# Fitting an antibody to a phage tail assembly protein

The surface covered on this phage tail assembly protein combined helices and loops, with exposed hydrophobic side chains lying among polar and charged ones. The binder was an antibody Fv with a heavy and a light chain.

Target sequence: MKEKENELVNAEIVDQENILHLTTPLPNGQTEIYFDFAKLNGYALLACMSQAKKKDKLMTVPALSMEYQAMVAAAAAKMKYDDILNLSGPDFMAACLKAQNFLLPKEP

Starting design: VH: QVQLVQSGAEVKKPGASVKVSCKAFGYTLTYSIVHWVRQAPGQGLEWVGWILFSEGITRYAQKFQGRVTMTRDTSISTAYMELSRLRSDDTAVYYCARAGLRGYPRIPSWGQGTMVTVSS VL: DIQMTQSPSSVSASVGDRVTIACQASQYIFFLLNWYQQRPGKAPQLLIYAAITRASGVPSRFSGSGSGTDFTLTINSLQPEDFATYYCQQLNSSGSTFGGGTKLEIK

The structures were computed rather than measured, so every effect on binding should be read as a prediction. Binder residues are labelled heavy or light and numbered sequentially along each chain.

At the start, the light chain lay against target L58, L64, M66, F92 and M93, while the heavy chain covered target T60, V61 and much of the stretch from Q100 to P108. Each trial was compared with the working design, the best variant up to that point.

## Trial 1: light S93E

Light S93, in CDR-L3, hydrogen-bonded to target D56 and rested against L64 and S65. With glutamate there, the variant was predicted to bind far worse and was dropped. No reliable bound arrangement emerged. Repulsion from target D56 may have contributed in this setting, although that would depend on how the loop sat.

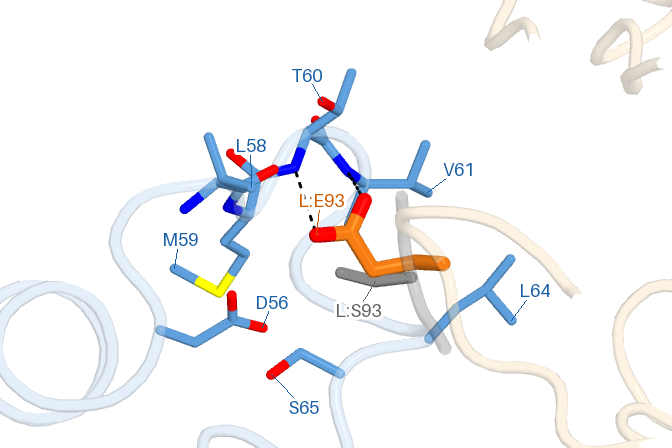
Light S93E near target D56, L64 and S65, with the old side chain gray, the new one orange and target residues blue. In every panel, a dashed line is a polar contact in that particular model; the text follows the consensus of the predictions, so the two can differ.

## Trial 2: light S94Y

The neighbouring light S94 touched target L58. Tyrosine was predicted to be beneficial and entered the working design. It still met L58, and its ring may have covered the leucine more fully while retaining a hydroxyl. Elsewhere, heavy R102 gained a hydrogen bond to the backbone of target P105, and heavy R98 lost its salt bridge with target E107.

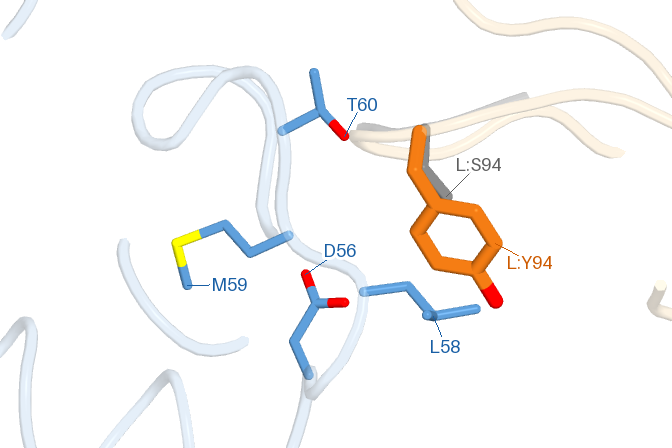
Light S94Y beside target D56, L58, M59 and T60.

## Trial 3: light Y94M

Methionine replaced the light Y94 ring that lay on target L58. The variant ranked far lower, so tyrosine stayed. The complex could not be modelled with confidence. Methionine lacks both tyrosine's ring and the hydroxyl it shares with serine, suggesting that hydrophobicity alone was insufficient here.

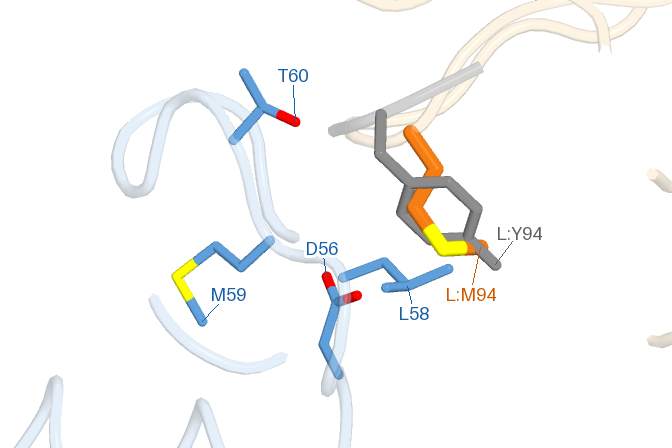
Light Y94M beside target D56, L58, M59 and T60.

## Trial 4: heavy I33K + light Y94H

Heavy I33, in CDR-H1, only grazed target V61 and L64, while light Y94 contacted target L58. The pair of mutations was predicted to be severely damaging and was discarded. No dependable placement of the antibody was found. Lysine may have brought charge into a nonpolar spot, or histidine may have covered the leucine poorly, but their effects could not be separated.

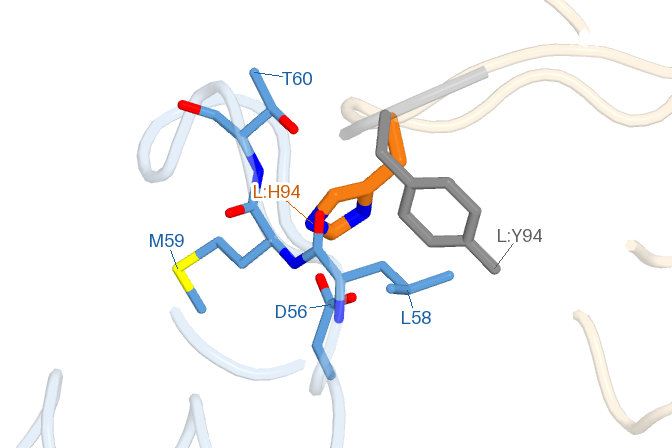
Light Y94H, laid onto the earlier design's pose, near target D56 and L58.

## Trial 5: light F31L

Light F31, in CDR-L1, nestled against target M66, F92 and M93. The modelled interaction got weaker with leucine, and phenylalanine was retained. Leucine reached only target M93, and light F30 lost contact with target E67, although the heavy R98 salt bridge returned. A broad ring probably suited this patch of sulfur-containing and aromatic side chains better.

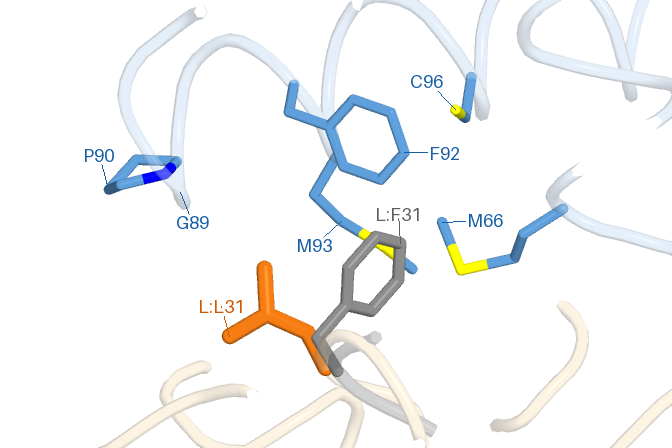
Light F31L facing target M66, P90, F92 and M93.

## Trial 6: heavy Y31F

Heavy Y31, in CDR-H1, lay along target P105, E107 and P108. Removing its hydroxyl was predicted to be deleterious, so tyrosine remained. Phenylalanine touched the same residues, and heavy R98 regained its salt bridge with target E107. The contacts therefore did not explain the decline.

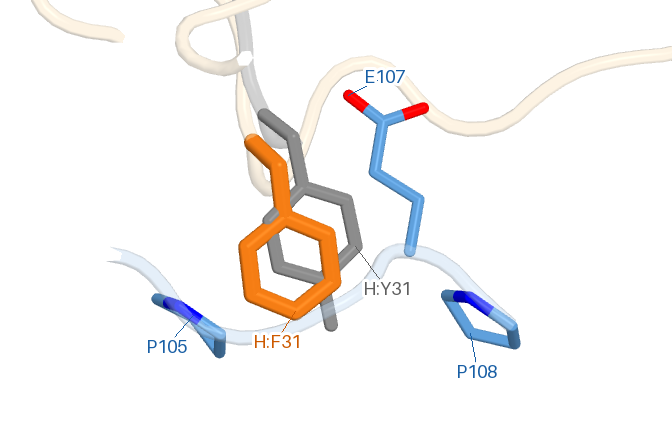
Heavy Y31F alongside target P105, E107 and P108.

## Trial 7: heavy L101W + heavy R102S

In CDR-H3, heavy L101 touched target L104. Heavy R102 hydrogen-bonded to the side chain of target N101 and the backbone of N101, L104 and P105, and also contacted K106. The double mutant was predicted to bind far worse and was set aside. Its bound geometry was uncertain. Serine was probably too short to reproduce arginine's hydrogen bonds, and tryptophan may have crowded the site, but neither was tested alone.

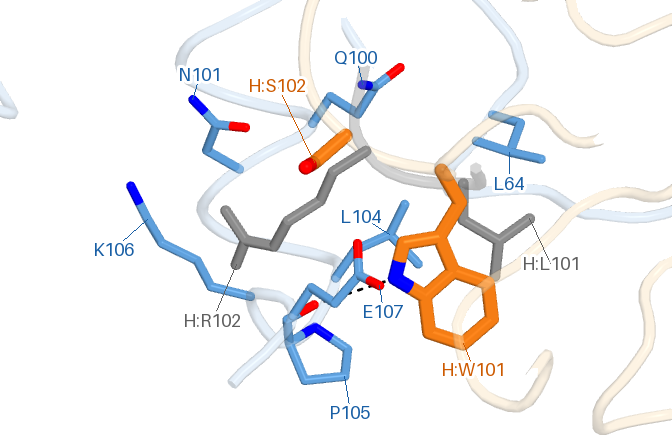
Heavy L101W + heavy R102S near target N101, L104, P105 and K106.

## Trial 8: heavy I107F

Heavy I107, in CDR-H3, had no consistent contact with the target. The phenylalanine variant ranked higher and became the working design.

The new ring made no lasting target contact either, yet the interface shifted. Heavy L52 and I57 met target V61, and heavy R98 recovered its salt bridge with target E107. Heavy W50 and R59 stopped packing against target T60, and heavy Y104 left target L64. The effect was presumably indirect, perhaps through the seating of the loop.

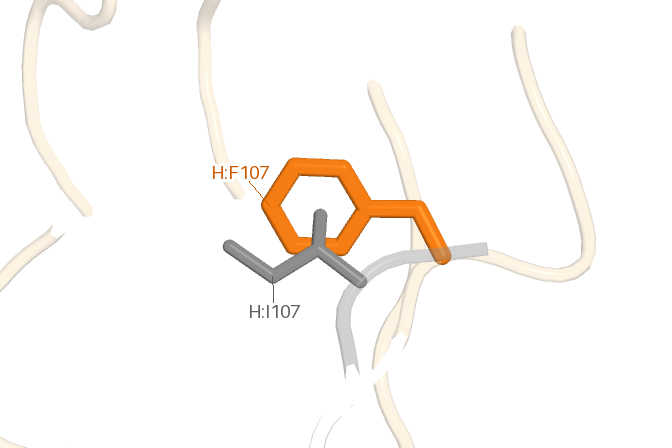
Heavy I107F, with no target residue close enough to be drawn.

## Trial 9: heavy L101G

Heavy L101 now rested on target P105. With glycine, the modelled interaction got much weaker, and leucine was kept. No convincing complex was obtained. Glycine removes the side chain and frees the backbone, so it may have cost both hydrophobic contact and the shape of CDR-H3.

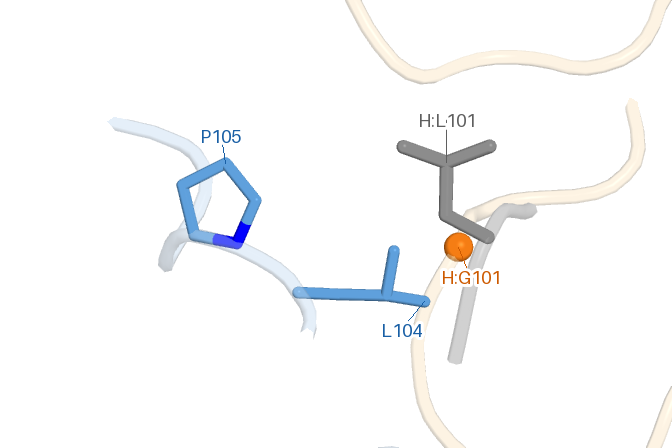
Heavy L101G next to target L104 and P105.

## Trial 10: light S93E

In the current working design, light S93 touched target L64 but no longer hydrogen-bonded to D56. This time glutamate was predicted to be neutral, and serine stayed. Glutamate contacted target L64 and S65 and hydrogen-bonded to the M66 backbone, perhaps offsetting its proximity to the negatively charged D56. The contrast with trial 1 showed how much a predicted effect could depend on mutations already present.

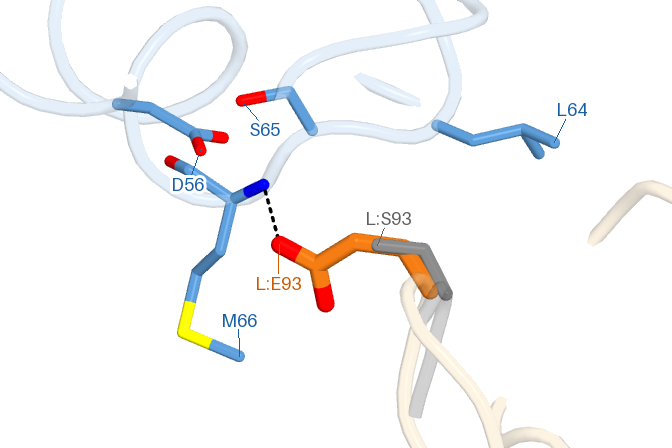
Light S93E among target D56, L64, S65 and M66.

## Trial 11: heavy G100R + light S93E

Heavy G100, in CDR-H3, had no regular partner on the target, while light S93 touched target L64. Together the mutations were predicted to be advantageous, and both were carried forward. Arginine formed a salt bridge with target E107, and glutamate repeated its contacts from trial 10. Because glutamate alone had been neutral, the gain probably depended on arginine, plausibly through added positive charge near E107.

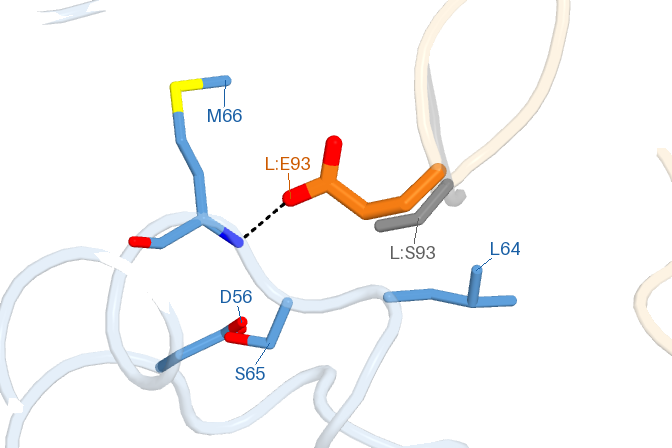
Light S93E with target D56, L64, S65 and M66.

## Trial 12: heavy Y104L

Heavy Y104, in CDR-H3, leaned on target L97 in a helix. Leucine was predicted to be tolerated, with no clear gain, so tyrosine stayed. The L97 contact persisted, and heavy R102 gained a hydrogen bond to target N101. Nonpolar packing here apparently did not require a ring.

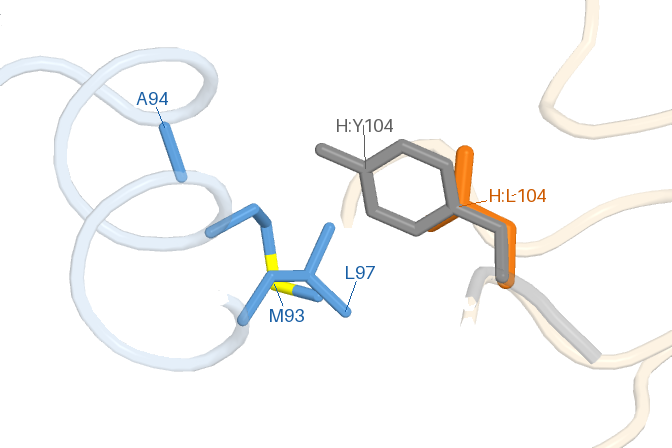
Heavy Y104L opposite target M93, A94 and L97.

## Trial 13: heavy R100K

Heavy R100 formed a salt bridge with target E107. The lysine variant ranked about the same, leaving the working design unchanged. Lysine only brushed E107, which suggested that nearby positive charge, or simply replacing glycine, mattered more than a precise salt bridge.

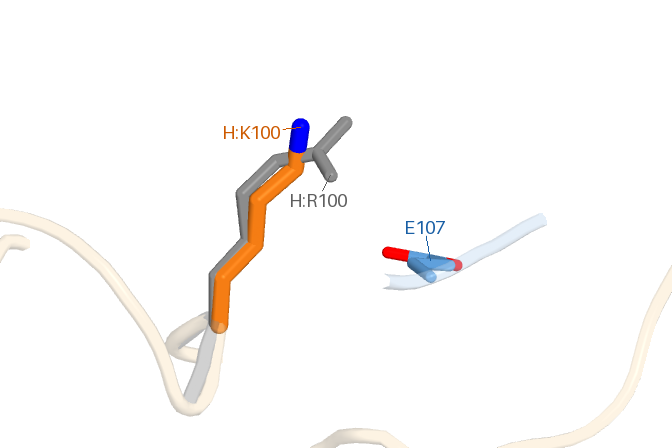
Heavy R100K near target E107.

## Trial 14: heavy Y27N + light E93L

Heavy Y27, in CDR-H1, hydrogen-bonded to target E107. Light E93 sat near target D56, touched L64 and S65, and hydrogen-bonded to the M66 backbone. The combination was predicted to be strongly deleterious and was not kept.

Asparagine scarcely reached target E107, leucine kept the packing without the backbone bond, and heavy I33 lost contact with target L64. The missing hydrogen bonds were a likely cause, although each mutation's share remained unknown.

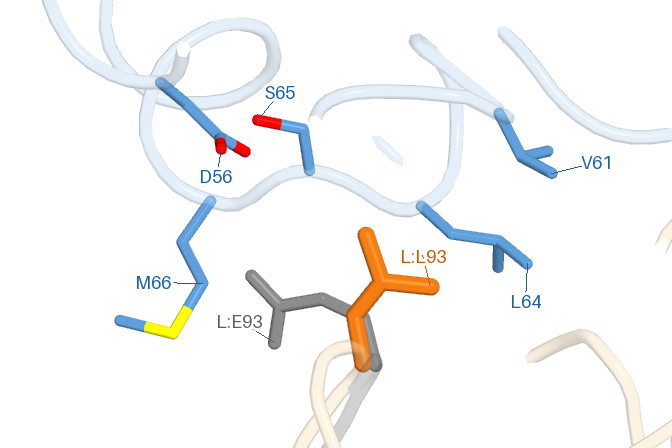
Light E93L among target D56, L64, S65 and M66.

## Trial 15: heavy I33R

Heavy I33 now sat against target L64. The arginine variant was predicted to bind worse, so isoleucine remained. Arginine still touched L64 and heavy W50 gained contact with target V61, but heavy L101 lost target P105. A long, charged side chain may have fitted this nonpolar spot poorly and disturbed CDR-H3.

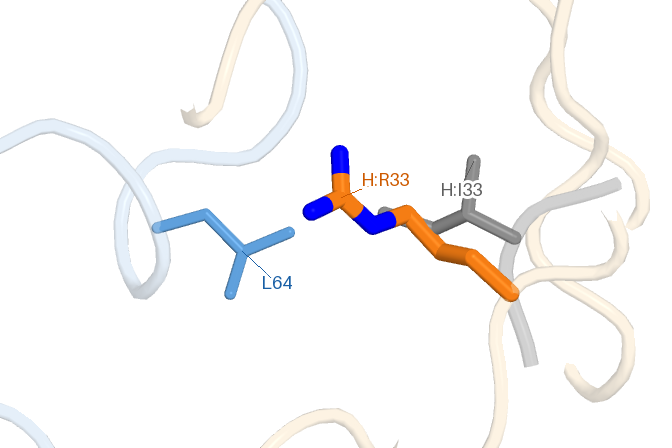
Heavy I33R beside target L64.

## The final design and what the target wants

The best design came from trial 11 and carried heavy G100R + heavy I107F + light S93E + light S94Y. It was predicted to bind far better than the start, with a confidently modelled interface.

Final design: VH: QVQLVQSGAEVKKPGASVKVSCKAFGYTLTYSIVHWVRQAPGQGLEWVGWILFSEGITRYAQKFQGRVTMTRDTSISTAYMELSRLRSDDTAVYYCARARLRGYPRFPSWGQGTMVTVSS VL: DIQMTQSPSSVSASVGDRVTIACQASQYIFFLLNWYQQRPGKAPQLLIYAAITRASGVPSRFSGSGSGTDFTLTINSLQPEDFATYYCQQLNEYGSTFGGGTKLEIK

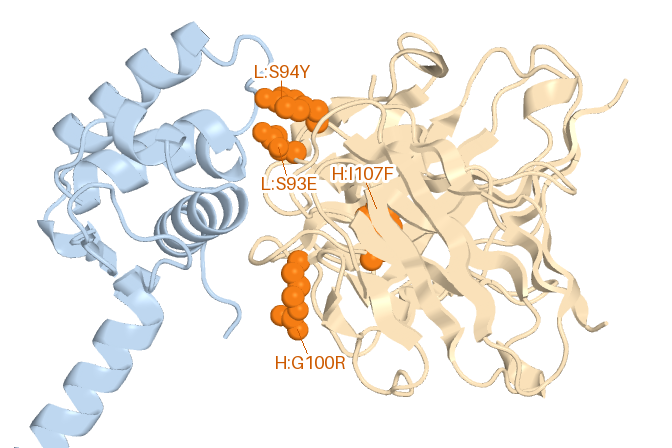
The whole final complex, with the target pale blue, the binder pale orange and side chains that differ from the start as orange spheres.

On the light chain, the predictions favored phenylalanine at 31 against target M93, and tyrosine at 94, which in the final model covered target L58 and hydrogen-bonded to D56. Light 93 accepted glutamate only once other mutations were in place.

On the heavy chain, they favored tyrosine at 31 and leucine at 101 against target P105, isoleucine at 33 against target L64, and arginine or lysine at 100 near target E107. Heavy F107 seemed to help indirectly, while heavy 104 accepted tyrosine or leucine. The hydrogen bonds of heavy Y27 and R102 looked worth preserving, although both were changed only in paired mutations.

The predictions argued against methionine at light 94, leucine at light 31, removing the heavy Y31 hydroxyl, glycine at heavy 101 and positive charge at heavy 33.